User: The target is the spore germination GerAC-like C-terminal domain-containing protein from an Oscillospiraceae bacterium.

Target sequence: MVLTKSKTKIKTSVVNGRPNFDIFVSCVADCTETSKIMNETFTPEVAENIKTASEKAVRKNIDETIKKCFTEFNKDPFGFDKRVKRADAEYYKAESGDWQSALQKAQYSITVTVKLRRAGDENMVPHS

Starting minibinder: SSSSFFASSRRGRRVLRRILRELEEYYERPSEERAERLARLAIEEGEKGEAPEFLILFLEAVAAGGISREQIRRAIKGIRRALRRAR

This is the structural model for those sequences.
Amino acid sequence: MVLTKSKTKIKTSVVNGRPNFDIFVSCVADCTETSKIMNETFTPEVAENIKTASEKAVRKNIDETIKKCFTEFNKDPFGFDKRVKRADAEYYKAESGDWQSALQKAQYSITVTVKLRRAGDENMVPHS
Amino acid sequence: SSSSFFASSRRGRRVLRRILRELEEYYERPSEERAERLARLAIEEGEKGEAPEFLILFLEAVAAGGISREQIRRAIKGIRRALRRAR
Repeated sequence: MVLTKSKTKIKTSVVNGRPNFDIFVSCVADCTETSKIMNETFTPEVAENIKTASEKAVRKNIDETIKKCFTEFNKDPFGFDKRVKRADAEYYKAESGDWQSALQKAQYSITVTVKLRRAGDENMVPHS
Repeated sequence: SSSSFFASSRRGRRVLRRILRELEEYYERPSEERAERLARLAIEEGEKGEAPEFLILFLEAVAAGGISREQIRRAIKGIRRALRRAR
């Protein structure tokens, strides 16, 4: 895991008879201990490249994990069934007897935001 | 500083030497296989939570092709210095 502080928000709905998940991940990477060893490496350009690469990598990892949840029995670290039950109890009741089949029809989007916190930066920490 | 604590432990030095080796191999002959090794190393060490976060993020960025060859070279030199000073 590259990121020590993260928060995930999942907006859940049922659209056209299919579960829909809009997934927002915000992460803070603590780079305030930029050692003398790495000072010359940690330029604004490198920081932006790390941010962009990290966002892409986290998105890919989440995408792969979700695809496994939708195709493999009993693998649901995000609790999608509970989320759909809360969002649309009637739909959940109708589909609970074959929940894996319903989940395989689901749609999702993933938005990842990474903030690099450096020495002297603001006290703002990504929060969602 | 807290970064010196990682380099001062036997486990931390072992991890730094492995990171150094993988970065050196990638630097000398970039390839998809070597990038994948860097990415796996970053995941493995990131899950342990012992290595400095910046270093883990750097490895992932290198694996994704987001870090220049010159910046990789500087990181290699920096890690070598850290290992020399931890003895």

All structures and effects on binding here are computed, not measured.

The binder's loop residue I67 only grazes target V46, N49 and I50. Should I67→M go into affinity maturation?

Advisor: Yes; it is predicted to boost binding greatly, and this variant becomes the parent. M67 settles against all three residues, probably because its longer, flexible chain reaches where branched isoleucine cannot. Binder Q71 gains a hydrogen bond to target N49, while binder E53 loses one to target T4 and binder F54 leaves target I50.

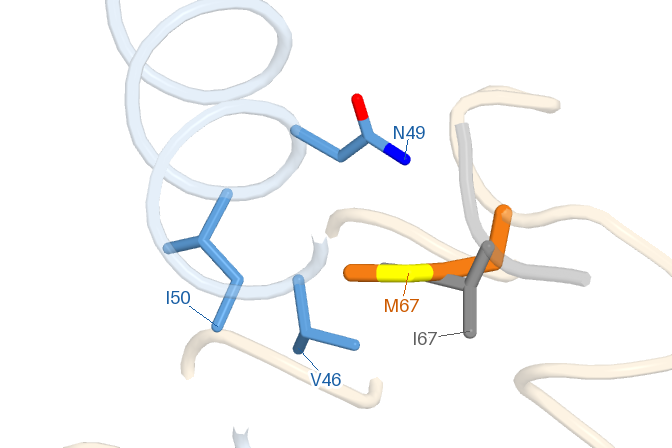
I67→M beside target V46, N49 and I50, with the old side chain gray, the new one orange and target residues blue. Each close-up shows one of several predicted models, with close polar atoms joined by dashes; the text counts only contacts that most of the models share.

User: Binder F5, in helix 1, has no steady target contact. Could F5→P raise affinity?

Advisor: No, predicted binding stays level, so the parent stands. P5 brushes target E33, and binder P52 now rests against it, but these contacts apparently add little.

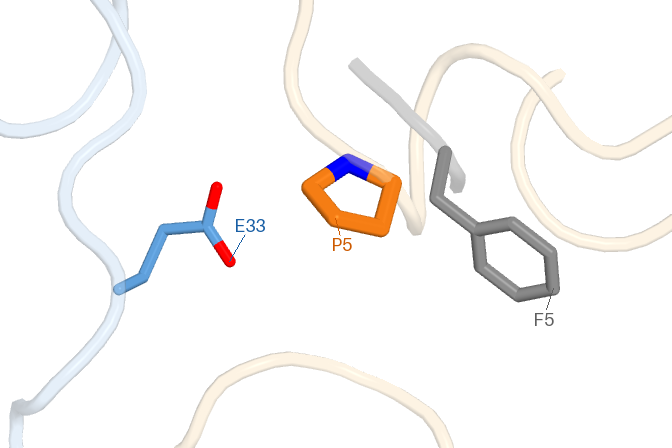
F5→P near target E33.

User: Binder S3, also in helix 1, touches target I37 and hydrogen-bonds to its backbone. Does the S3→D variant outperform the parent?

Advisor: No; they are predicted to be on par, and the swap is dropped. D3 makes no lasting contact, but binder R81 and R85 now meet target I37, which may compensate.

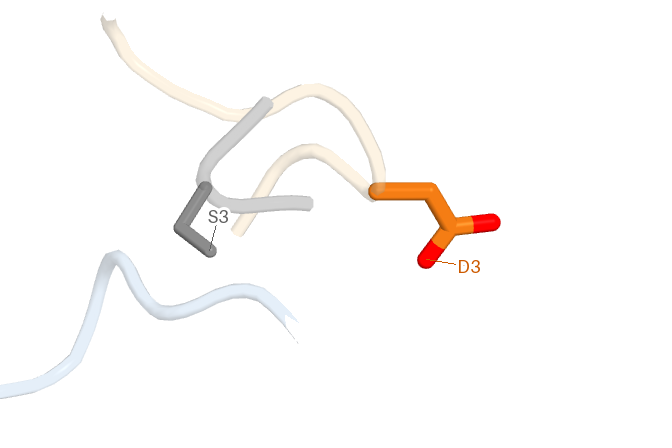
S3→D, with the old binder laid onto the new pose and no target residue near enough to draw.

User: In binder helix 4, F54 lies against target C31, T34, M38 and F42, and its neighbor L55 against target M38. Do F54→K and L55→T improve binding?

Advisor: No, they make predicted binding much worse, and the parent stays. The variant has no reliable placement on the target. Charged and polar groups probably suit this greasy patch poorly, though neither swap can be blamed alone.

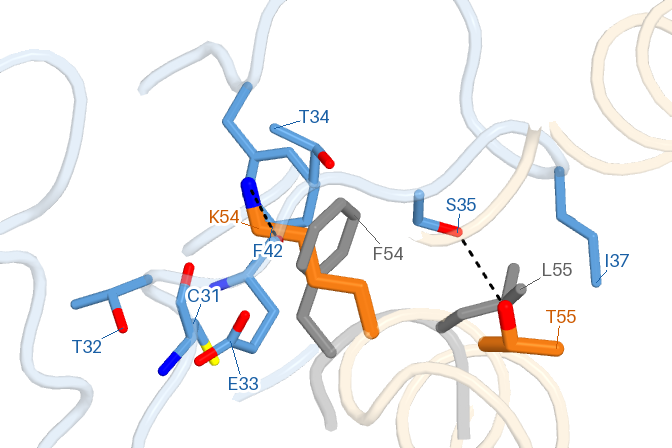
F54→K and L55→T with target C31, T34, I37, F42 and their neighbors.

User: Binder E60, in helix 4, touches target M1 and hydrogen-bonds to its backbone. Should E60→A be carried forward?

Advisor: No; it is expected to undermine binding. A60 has no steady contact, presumably being too short to reach, and binder F54's return to target I50 does not make up for it.

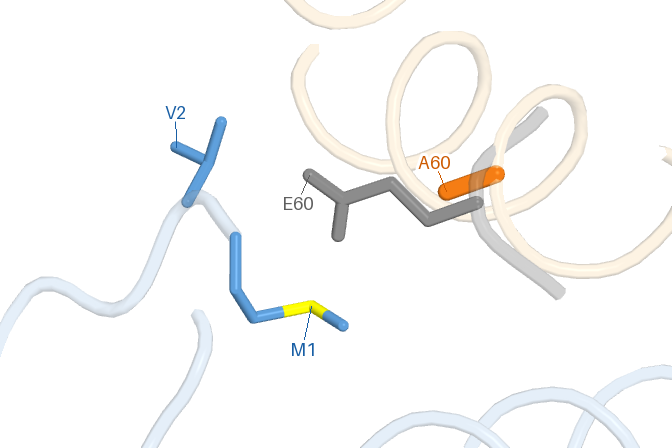
E60→A near target M1 and V2.

User: Could E60→R, replacing that same partner of target M1, boost affinity?

Advisor: No, modelled binding holds level, and the parent keeps E60. Like alanine, R60 loses target M1 while binder F54 gains target I50, so contacts don't explain the difference. A long, charged side chain may matter more here than the hydrogen bond.

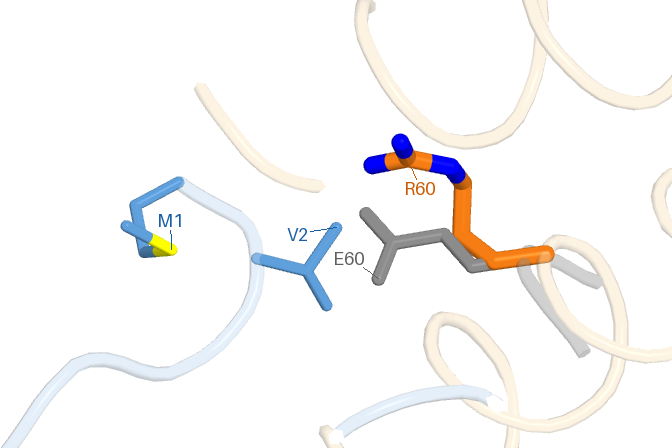
E60→R near target M1 and V2.

User: Is it correct that E60→L, putting a hydrophobic residue by target M1, beats the parent?

Advisor: No; it is predicted to underperform badly and is set aside. No dependable complex emerges. With arginine tolerated and alanine and leucine both costly, this position seems to prefer a long, polar side chain.

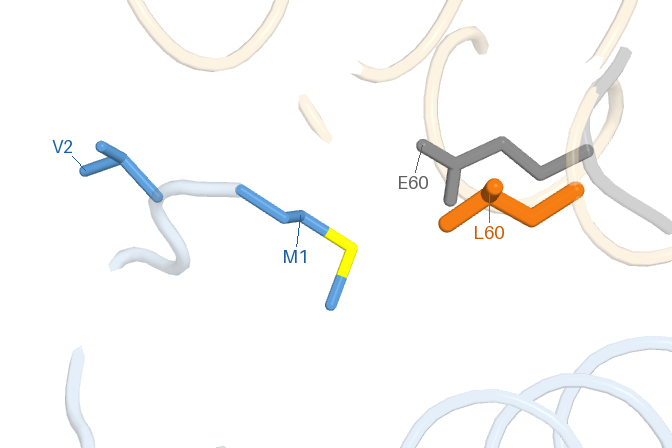
E60→L near target M1 and V2.

User: Binder M67 covers target V46, N49 and I50. Binder Q71, in helix 5, touches target V46 and hydrogen-bonds to N49. Do M67→N and Q71→A improve binding?

Advisor: No, predicted binding is far worse, so the parent remains. The binder's position becomes uncertain. Asparagine offers less hydrophobic surface and alanine's side chain cannot hydrogen-bond; either loss, or both, could be responsible.

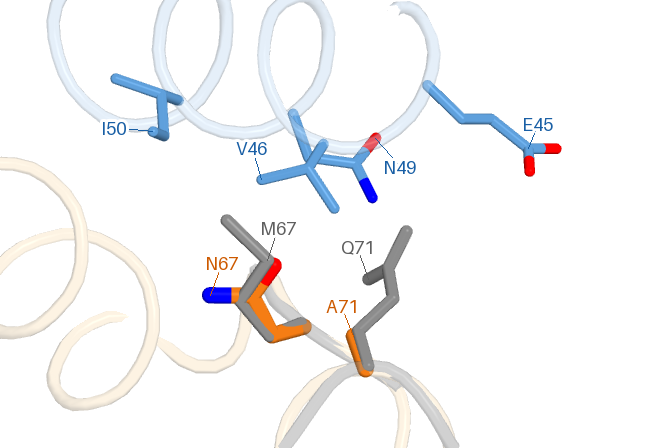
M67→N and Q71→A, laid onto the parent's pose beside target E45, V46, N49 and I50.

User: Binder A61, in helix 4, sits against target I50. Should A61→M go into the maturation round?

Advisor: No; it is predicted to undermine binding severely. No convincing binding arrangement appears. Alanine probably fits a tight space that cannot hold methionine, however suitable its hydrophobic character.

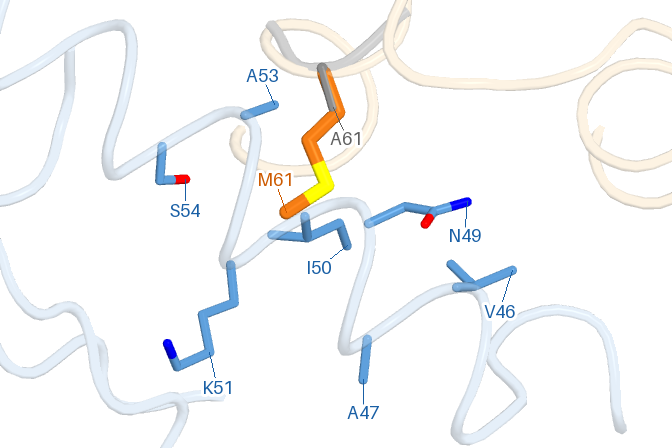
A61→M, laid onto the parent's pose among target V46, I50, A53, S54 and nearby residues.

User: Binder G78, in helix 5, just skims target T41. Could G78→A increase affinity?

Advisor: Yes, it is expected to boost binding, and this variant is the new parent. A78 nestles against target I37 and E40. Binder I79 also reaches target I37, and binder F54 trades target T34 for T41 and I50. The added methyl likely fills a small gap, and alanine may also steady the helix.

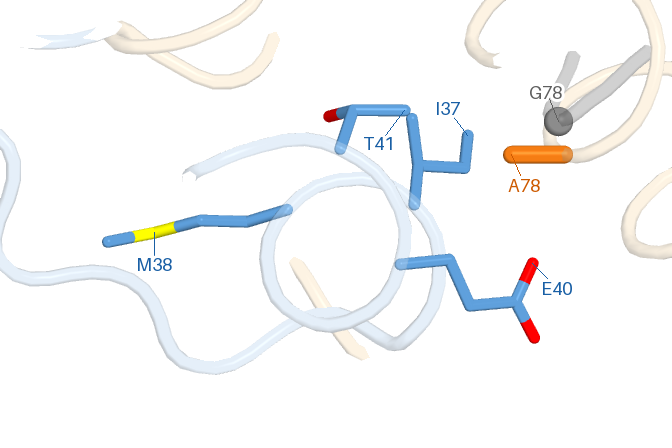
G78→A with target I37, M38, E40 and T41.

User: Binder Q71 still meets target V46 and N49, while binder R74, a helical turn away, lightly touches target E40, T41 and T43. Does a variant with Q71→F and R74→N outperform the parent?

Advisor: No; it falls far short in the predictions and is discarded. Its placement is too uncertain to read contacts from. Phenylalanine cannot keep the hydrogen bond to target N49 and may crowd the site, but R74→N could also contribute.

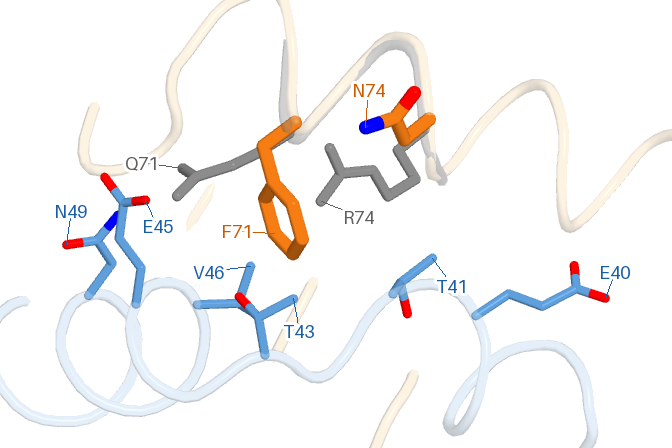
Q71→F and R74→N, laid onto the parent's pose beside target E40, T41, T43, E45, V46 and N49.

User: Binder L16, in helix 2, contacts target I37, and binder E53, in helix 4, contacts target V2 and D30. Do L16→A and E53→D improve binding?

Advisor: No, the computed effect is roughly neutral, leaving the parent unchanged. A16 loses its contact, D53 keeps only target V2, and a salt bridge from binder R85 to target E40 disappears. The lost contacts seem dispensable, unless the swaps offset each other.

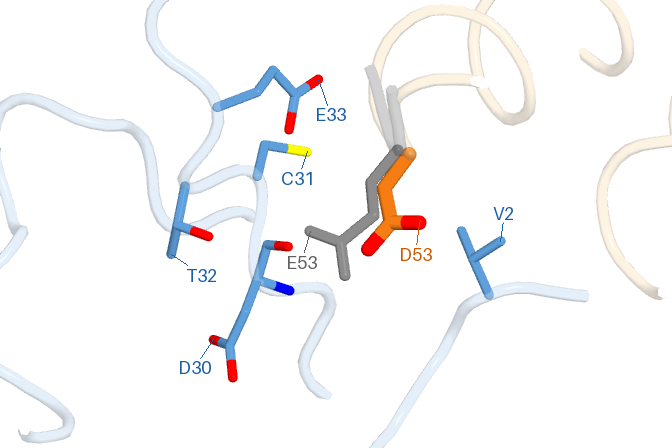
E53→D with target V2, D30, C31, T32 and E33.

User: In helix 4, binder L57 leans on target I50, and binder E60 holds target M1. Should L57→N and E60→D be taken forward?

Advisor: No; together they are predicted to weaken binding sharply. N57 keeps target I50 and adds a hydrogen bond to the backbone of target D30, while D60 retains the bond to target M1. Elsewhere, binder E53 bonds to target T32 but nears the like-charged D30, and binder A78 loses target I37 and E40. Repulsion and poorer hydrophobic packing may outweigh the new bonds, though each swap's share is unknown.

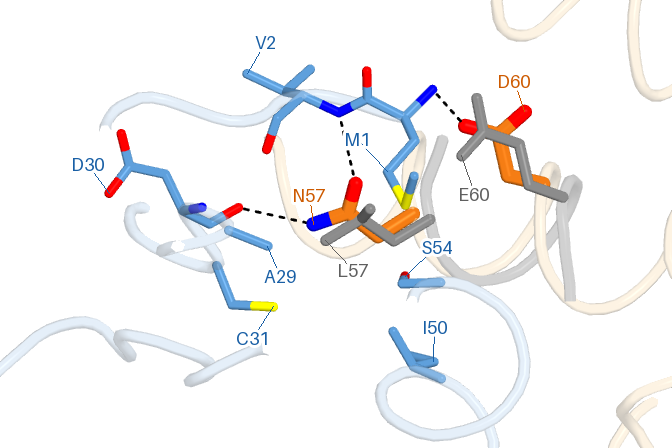
L57→N and E60→D with target M1, V2, D30, I50 and their neighbors.

User: Could Q71→P, replacing the glutamine that touches target V46 and bonds to N49, strengthen binding?

Advisor: No, it reduces modelled binding, so Q71 stays. P71 still touches target V46, but the hydrogen bond is gone and binder M67 slips off target I50. Glutamine may therefore both grip the target and help seat the nearby loop.

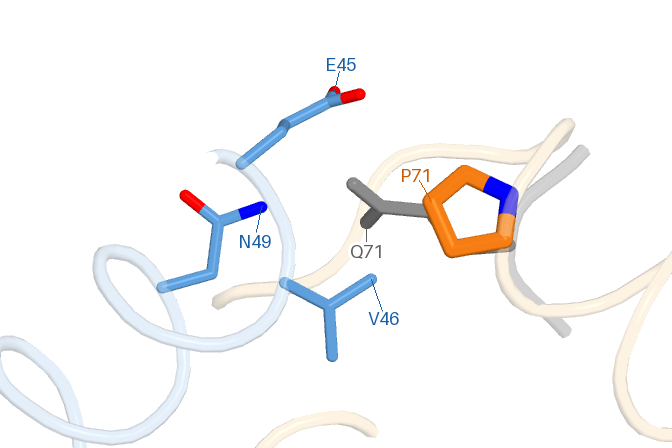
Q71→P beside target E45, V46 and N49.

User: Binder F58, in helix 4, rests on target V46, and binder R81, in helix 5, forms a salt bridge with target E40. Is a variant with F58→Y and R81→Y better than the parent?

Advisor: No; it is predicted to underperform and is not kept. Y58 still meets target V46, but Y81 has no steady partner. Binder R85 also loses its bridge to target E40, and binder A78 leaves target I37, despite some new packing along helix 4. Lost charge pairing is a plausible cause, though Y58's hydroxyl could matter too.

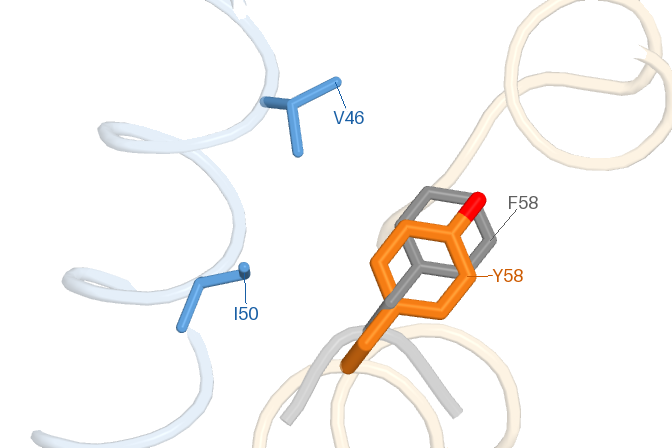
F58→Y beside target V46 and I50.

User: Binder L16 touches target I37, and the binder's loop residue P52 touches target E33. Do L16→R and P52→Q improve binding?

Advisor: No, they make predicted binding much worse, and the parent stands. The binder adopts a different pose, with R16 lacking steady contact and Q52 grazing target F78, G79, K82, R83 and R86. Since an earlier variant tolerates A16, the added charge or the loss of proline's rigidity seems a likelier cause than losing leucine.

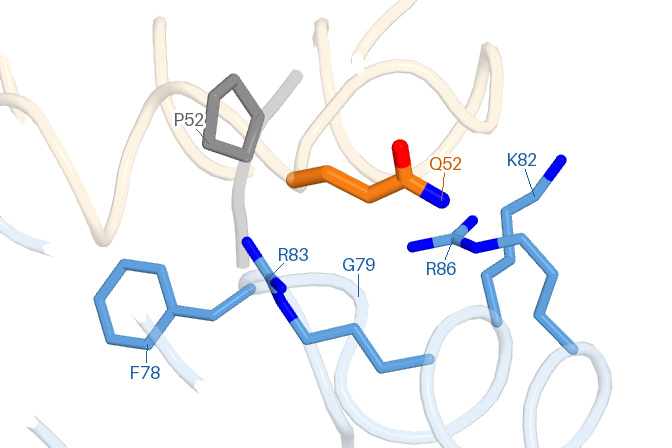
P52→Q, with the old binder laid onto the new pose near target F78, G79, K82, R83 and R86.

User: Binder E53 lies against target V2 and D30, and the backbone of binder loop residue G66 hydrogen-bonds to target N49. Should E53→A and G66→A go into maturation?

Advisor: Yes; they are predicted to boost binding, making this variant the parent. A53 keeps target V2 but leaves D30, A66 preserves the backbone bond, and binder L57 gains target L3. Removing a negative charge near target D30 may help, as may stiffening the loop, but neither swap is tested alone.

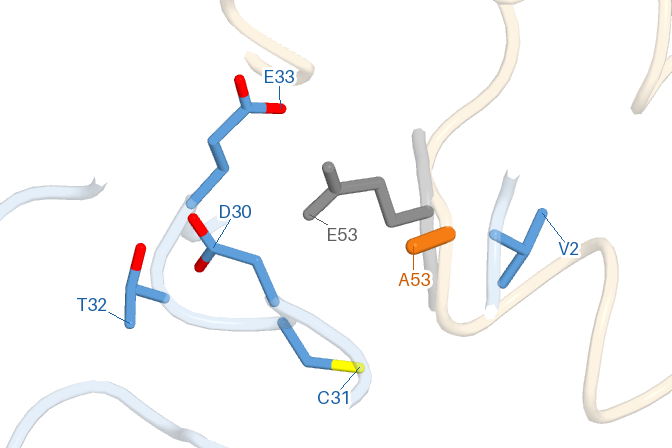
E53→A with target V2, D30, C31, T32 and E33.

User: Which design is best overall?

Advisor: This last parent, carrying E53→A, G66→A, I67→M and G78→A. It is predicted to bind far better than the starting design, with a confidently modelled interface.

Final sequence: SSSSFFASSRRGRRVLRRILRELEEYYERPSEERAERLARLAIEEGEKGEAPAFLILFLEAVAAGAMSREQIRRAIKAIRRALRRAR

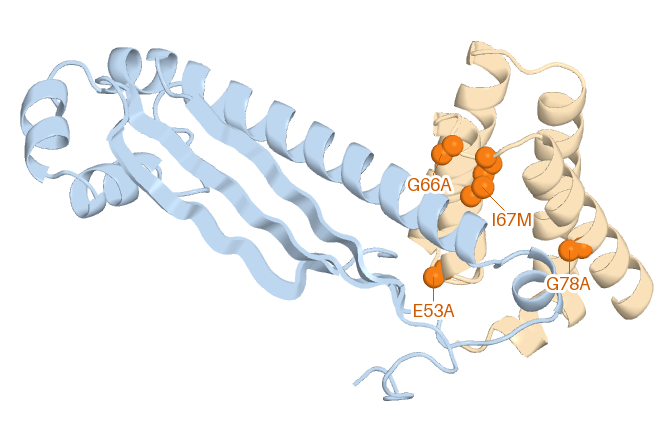
The final complex, with the target pale blue, the binder pale orange and side chains that differ from the start as orange spheres.

User: What does this target want from a binder?

Advisor: The predictions favor a closely fitted hydrophobic face. Binder F54 covers target I37, M38 and F42; binder I56 and L57 meet target V2, with L57 also reaching target L3 and I50; and binder F58 meets target V46. A flexible methionine at binder position 67 suits target V46, N49 and I50. Alanine is favored at binder positions 61 and 78, against target I50 and I37 respectively, and as a pair at 53 and 66.

Around that face, they favor hydrogen bonds from binder Q71 and the A66 backbone to target N49, probably a positive residue at binder position 81 opposite target E40, and a long, charged side chain at binder position 60.

They argue against bulk at binder position 61, alanine or leucine at 60, and proline at 71. Less certainly, because the evidence comes from paired swaps, they also discourage polar replacements at 54, 55, 57 and 67, and combining R16 with Q52 or F71 with N74.